Edits to a minibinder against a bacterial peroxiredoxin

The target was a bacterial thioredoxin-dependent peroxiredoxin, with the sequence: MTRLENGQIFPSLQLPLVGGGTLSVPEDLEGSYGVVLVYRGAWCPFCNAQLAAFGRATDSLEGAGIRVVALSADDEQAGRELIDKRHLSFPVAHSADVEKVAGALGAYVNDEPAYLQSTGFVLGPDGAVVTAVYSSGAIGRLMPEDVVGLVTHLKQG

The starting design was a minibinder of 92 residues: DKYKELGKWMLKRLKKKVKKNEKKFSKKIKKLIKKVIKILEKIVKKGKRKVTHMSLQKYGDHVVIQVSFAKGETIFYDINDEGIEEIEDKNQ

Predicted structure:
């Protein structure tokens, strides 16, 4: 499995959305800067804190022209509960195939129980990777203030 | 070059965050953060590894500074009262 490099076009992924429909990445984010948050699961306190922080940052993210999506191997019910509990306003995909997604993105995995380790990407308007944060454990996450800062800086240059 | 200027900007931003939060850090932690910042200054000055992300976050009693590079690598500098542990998350 190979990590995505800066400038590489994000691979095409399609996953079911909580509430119906399909998330298509990078297509659904194209035309704006995008954030793809791969999280461990609704059980994870650090993931809850991260996703809640992105939810609270909706105004600043929108003001900077940034769209956010999140995905995990959780089932739809777990994803729906997470959205409701943390008041998430961005799309959340569920039921990711851990092996397929890890193979495509270079994400670390946990074997038993199977889940994707926390992984974050910032994508440019063309779907190209601007930054990637990989983690093999509980630490290492994109946070909204760092993303807003980065995107705002890139737009000025 | 473009990545060198981005790295300088990120480092400047990180230093501002450290200063804003300095009352939250012990004297020992502040010293260790300064050591990591010097390491990051060298990385940015060389420009050989293209930095795309820097962050500082607290995890309990630890301060974690992370640096991500254009080739997808990430380095974590895990700082506590015992010292600095450098952790590189490399491709398998």

All structures and binding effects described here were computed rather than measured.

The first design combined K17R and S55E. Binder K17, in helix 1, formed a salt bridge with target E145, while S55, in strand 1, only grazed target D146. The variant was predicted to bind far worse, and the starting design remained the current lead. No reliable pose emerged, but a glutamate beside D146 may have caused charge repulsion.

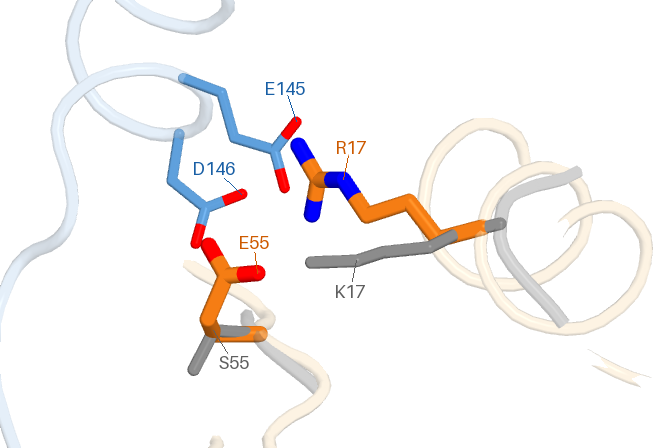
S55E and K17R laid onto the earlier pose near target E145 and D146, with old side chains gray, new ones orange and target residues blue. Here and below, any dashes link polar atoms that lie close in one sampled model; the text goes by what most predictions agree on, which may be fewer bonds.

The second design carried Y3F, K17E and Y59F. Binder loop residue Y3 hydrogen-bonded to target N6, and K17 paired with target E145. Y59, in strand 1, rested against target F46 and I139 and bonded to the G140 backbone. The edits produced much weaker predicted binding and were dropped. The binder could not be placed with confidence; removing both hydroxyls and setting an acid opposite E145 could each have contributed.

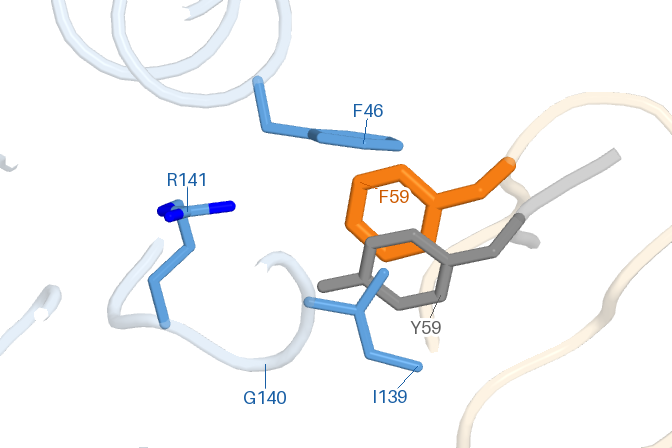
Y59F beside target F46, I139, G140 and R141.

Next came R13T and K90Y. R13, in helix 1, formed a salt bridge with target D146 and bonded to the E145 backbone, while the backbone of K90, in the binder's C-terminal loop, bonded to target R3 and Y108. Modeling suggested a large gain in affinity, and this design became the current lead. T13 made no lasting contact, whereas Y90 lay against target I139. Binder H53 gained packing with target T131 and L142, and binder S55 a hydrogen bond to D146. These gains may have outweighed the lost bonds, though neither edit could be credited alone.

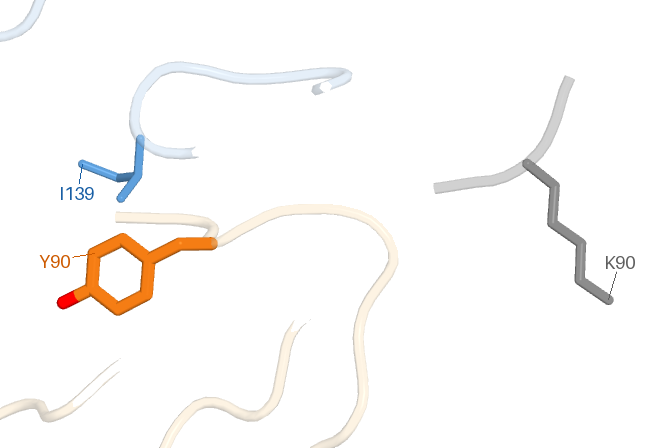
K90Y near target I139, with the old binder laid onto the new pose.

M54R changed a strand 1 residue that had no persistent contact with the target. The edit was expected to lower affinity and was not kept. R54 formed a salt bridge with target D146, but the bond from binder S55 to that aspartate disappeared, as did the packing of binder T52 against target N6. The new charge pair apparently displaced more useful interactions.

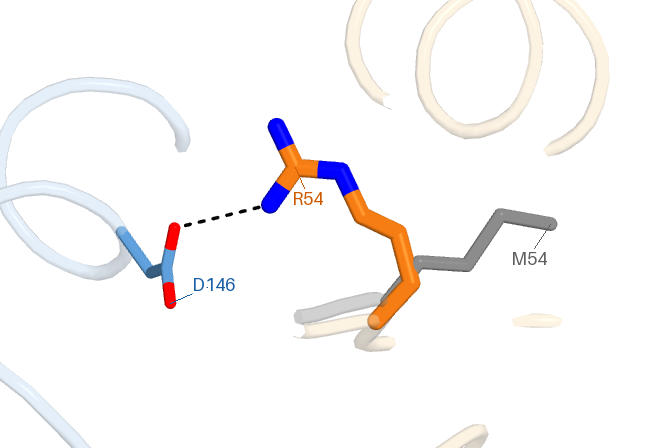
M54R beside target D146.

G72Y replaced a strand 3 glycine that brushed target R3, L4 and Y134. This variant was predicted to bind far worse than the current lead. Y72 bonded to R3 through its backbone and packed widely, including against target L4, N6, T131 and Y134. However, binder T52 lost its packing against N6 and T131 and a hydrogen bond to T131, suggesting that the ring crowded an established anchor.

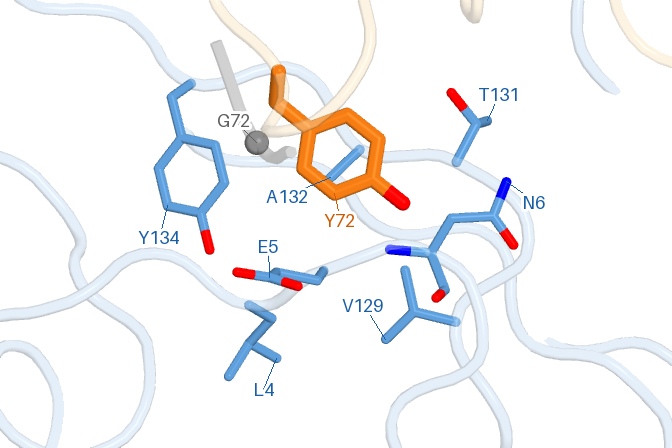
G72Y among target L4, E5, N6, T131 and Y134.

A70L and T74L were tried together. Binder loop residue A70 shared a backbone hydrogen bond with target N6, and T74, in strand 3, touched target Y134 and bonded to its backbone. The pair produced much weaker computed binding and was discarded. No dependable pose was found. Leucine lacks threonine's hydroxyl and may have been too bulky so near the target's main chain.

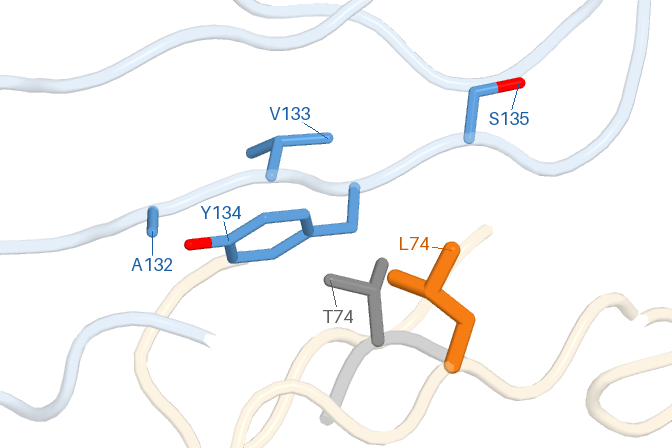
T74L alongside target A132, V133, Y134 and S135.

The seventh design introduced S55Y and Q66Y. Binder S55 hydrogen-bonded to target D146, and Q66, in strand 2, to the backbone of target R141. Modeling suggested a large loss of affinity, leaving the current lead unchanged. The binding geometry was uncertain, but two aromatic rings plausibly could not fit where smaller polar groups had bonded.

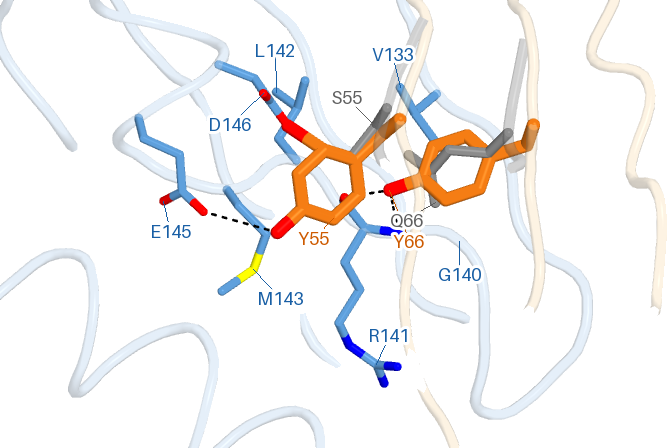
Q66Y and S55Y near target V133, R141, L142 and D146.

The eighth design combined T13R, Q66E and N91D. Neither T13 nor N91, in the binder's C-terminal loop, held a stable contact, while Q66 bonded to the target R141 backbone. The edits were expected to raise affinity, and all three passed into the current lead. R13 recovered its bonds to target E145 and D146, E66 kept the backbone bond, and D91 formed a salt bridge with target R3. Binder L6 also met target L150, although binder Y90 left target I139. Better charge pairing was a likely reason, but the individual contributions were not separated.

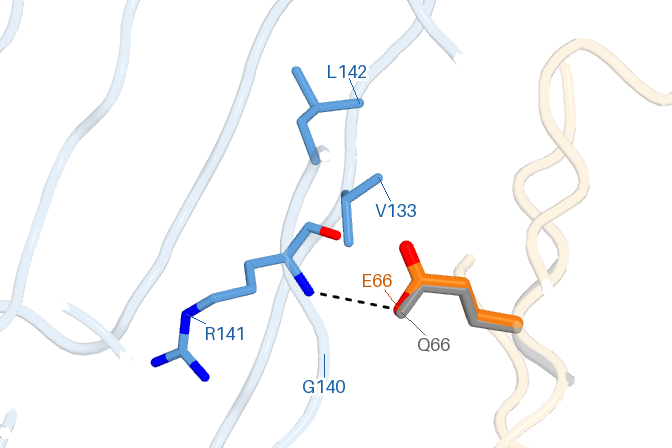
Q66E beside target V133, G140, R141 and L142.

W9E and F76S altered two aromatic residues of the binder. W9, in helix 1, lay against target G149, L150 and H153 and hydrogen-bonded to the histidine; F76, in strand 3, covered target V133, Y134, S135 and G140. The variant was predicted to bind far worse and was set aside. It had no trustworthy pose, probably because smaller polar side chains could not bury the surfaces that the rings had covered.

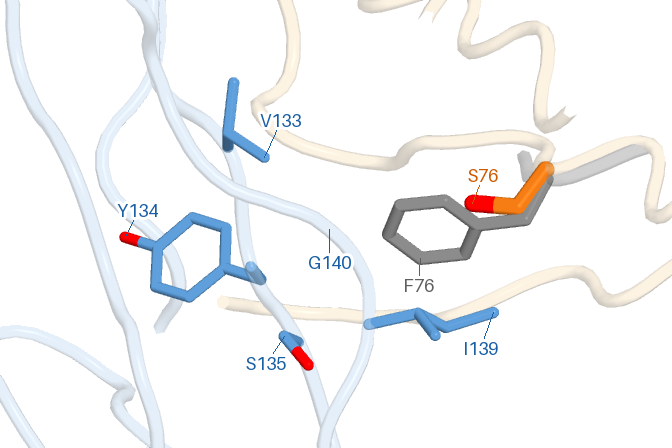
F76S laid onto the earlier pose, near target V133, Y134, S135, I139 and G140.

S68V replaced a strand 2 serine that hydrogen-bonded to the backbone of target A132. This single edit produced much weaker predicted binding and was rejected. V68 only skimmed target T131, A132 and V133. Despite some new contacts elsewhere, binder Y3, W9 and S55 lost their hydrogen bonds to the target. Valine's branched side chain cannot bond to a backbone, and it seems to have shifted the wider interface.

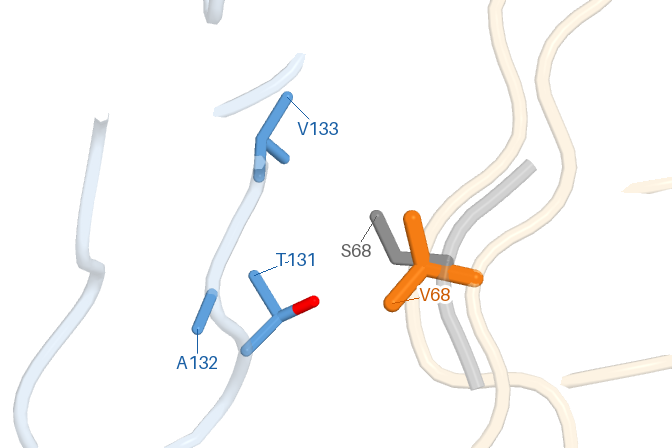
S68V facing target T131, A132 and V133.

The next design carried Y3T, L6V and E73W. Binder Y3 bonded to and packed against target N6, L6 in helix 1 touched target L150, and E73 in strand 3 grazed target R3. Modeling suggested that the binder lost affinity, so the current lead stood. T3 scarcely reached N6, while V6 still met L150 and W73 lay against R3. The added packing perhaps failed to compensate for the shorter side chains near the binder's N terminus.

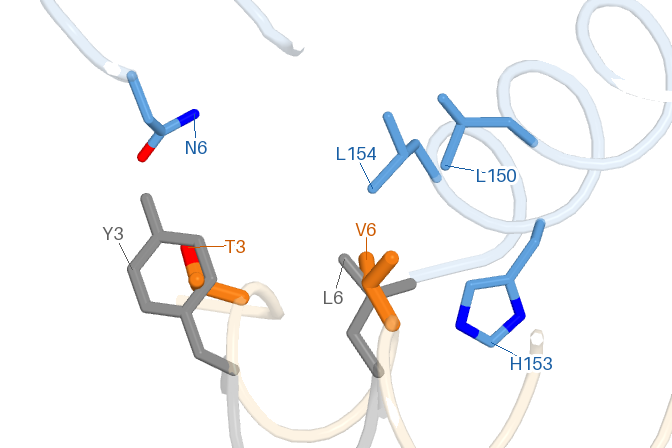
Y3T and L6V near target N6, L150, H153 and L154.

Y90K restored the starting residue at a binder loop position whose backbone bonded to target Y108. The edit was expected to raise affinity, and this design became the current lead. K90 packed against Y108 and bonded through its backbone to target S136. Binder Y59, F76 and D89 gained packing with target R141, I139 and Y134, respectively. The tyrosine had already lost its I139 contact, and in this setting a flexible lysine may have let the loop and sheet settle closer.

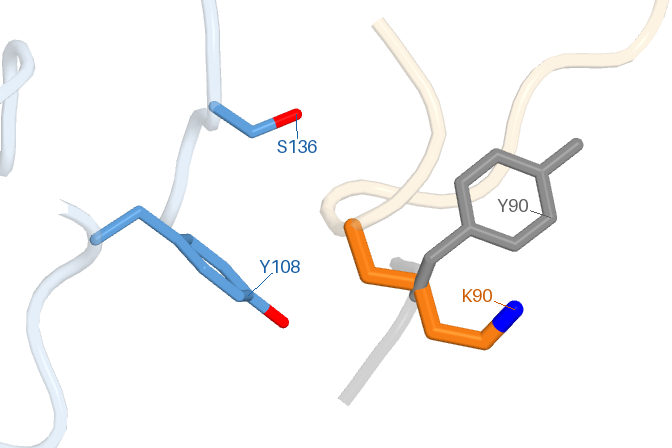
Y90K beside target Y108 and S136.

Q57D and Y59F both lay in strand 1. Binder Q57 bonded to the target R141 backbone and touched M143, while binder Y59 packed against target F46, I139 and R141 and bonded to the G140 backbone. The variant was predicted to bind worse and was not retained. D57 hardly reached M143, and F59 packed against target F46, A138 and I139. Both backbone bonds were gone, which probably accounted for the decline.

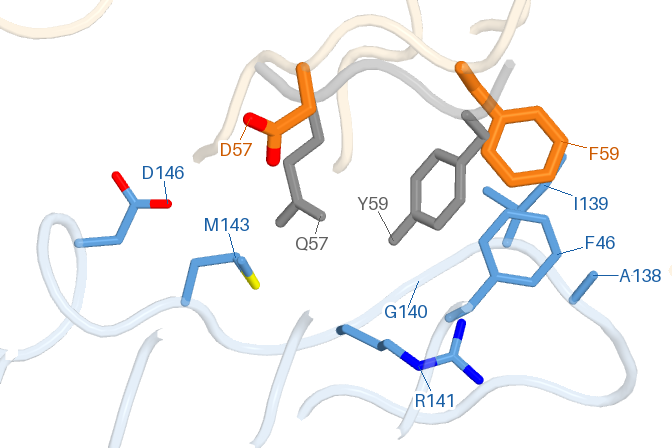
Y59F and Q57D near target F46, I139, G140, R141 and M143.

H53F, E66Q and T74Y spanned three binder strands. H53 lay against target T131 and V133, while E66 and T74 bonded to the backbones of target R141 and Y134, respectively. The combination produced weaker modeled binding and was dropped. F53 met target V133, L142 and D146, Q66 kept the R141 bond, and Y74 reached target Y108 and Y134 through S136. Binder Y3 and L6, however, lost their contacts with target N6 and L150, so the larger rings may have displaced the binder's N-terminal end.

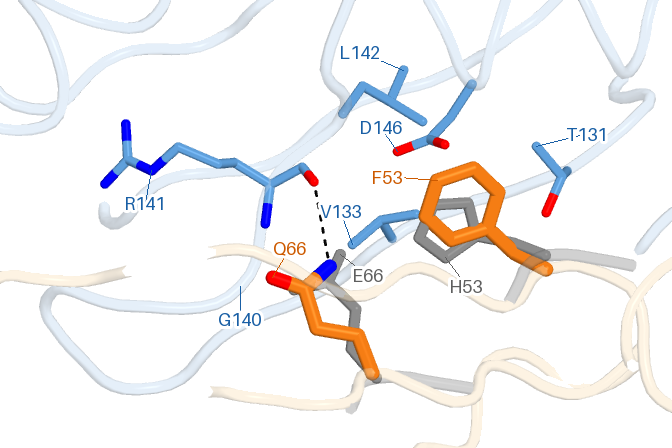
H53F and E66Q among target T131, V133, R141, L142 and D146.

Y3F was then tested alone. In the current lead, Y3 hydrogen-bonded to target N6 and packed against target N6, V130 and L154. Modeling suggested that the binder retained about the same affinity, and the edit was not adopted. F3 kept only the packing with N6, implying that the hydroxyl contributed little.

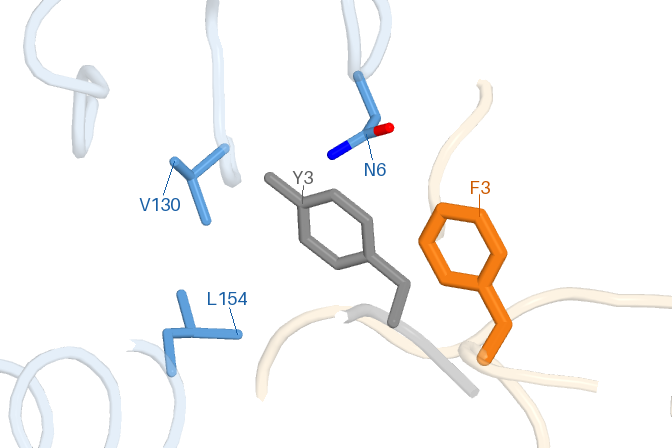
Y3F beside target N6, V130 and L154.

Another design combined E73G, F76Y and D89L. Binder E73 grazed target R3, and F76 covered target S135, I139 and G140. Binder loop residue D89 formed a salt bridge with R3, bonded to target Y108 and S136, and touched Y134. The edits were expected to lower affinity sharply and were discarded. G73 remained peripheral, Y76 bonded to the Y134 backbone, and L89 packed against Y108, Y134 and S135, holding R3 only by a backbone bond. Loss of the aspartate's polar network was a plausible cause, although it was not isolated.

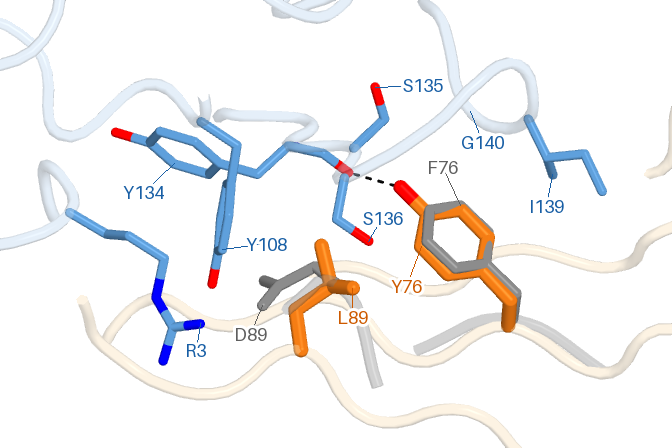
D89L and F76Y near target R3, Y108, Y134, S136 and I139.

E66D and K90M followed. Binder E66 bonded to the target R141 backbone, while K90 lay against target Y108 and made a backbone bond to target S136. The variant was predicted to bind far worse than the current lead. D66 merely brushed target V133, and M90 made only a backbone bond to Y108. The packing that binder Y59, F76 and D89 had gained with Y90K also vanished. Aspartate was probably too short to reach R141, and methionine may have unsettled the loop.

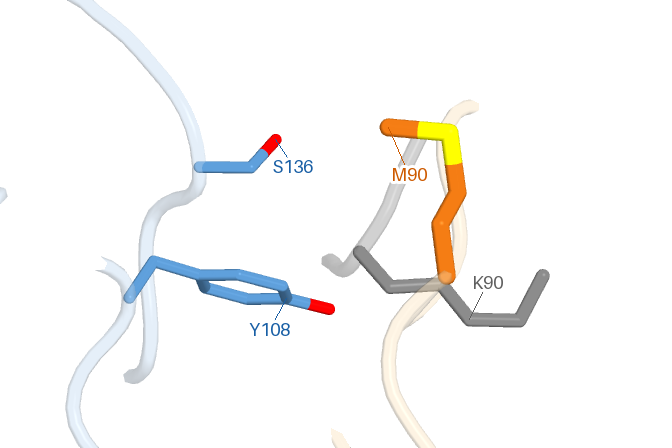
K90M beside target Y108 and S136.

The best design overall was the twelfth, which differed from the start only by Q66E and N91D and was predicted to bind far better, with a confidently modeled interface: DKYKELGKWMLKRLKKKVKKNEKKFSKKIKKLIKKVIKILEKIVKKGKRKVTHMSLQKYGDHVVIEVSFAKGETIFYDINDEGIEEIEDKDQ

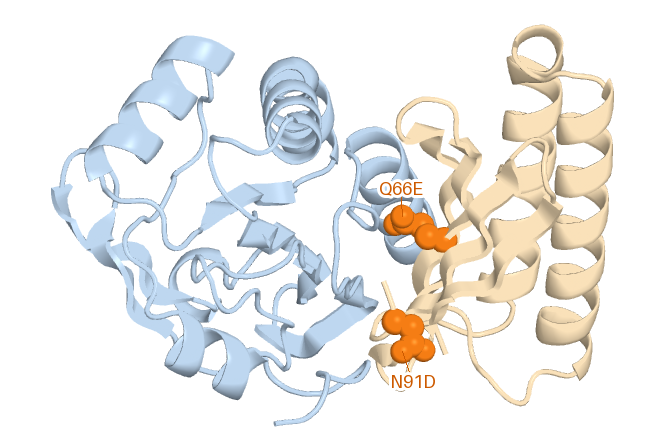
The final complex, with the target pale blue, the binder pale orange and the side chains changed by Q66E and N91D as orange spheres.

The predictions favored a binder whose sheet offered polar side chains of suitable length to the target's backbone: serine at 68 for target A132, threonine at 74 for Y134, tyrosine at 59 for G140, and glutamine at 57 with glutamate, or possibly glutamine, at 66 for R141. Only S68 among these was tested alone. Binder T52 held target T131, while binder R13 and S55 engaged target D146. Aromatic residues supplied much of the packing, with binder W9 against target L150 and H153, binder Y59 and F76 around target I139, and either tyrosine or phenylalanine at binder position 3 against target N6. In the binder's C-terminal loop, the models preferred aspartate at 89 and, in the later designs, lysine at 90, facing target R3, Y108 and S136.

The predictions disfavored shortening the backbone-binding side chains or removing their polar groups, replacing the packing rings with small or charged residues, and adding bulk at close-fitting binder positions such as 72 and probably 55. New contacts were repeatedly a poor exchange for the established ones they displaced.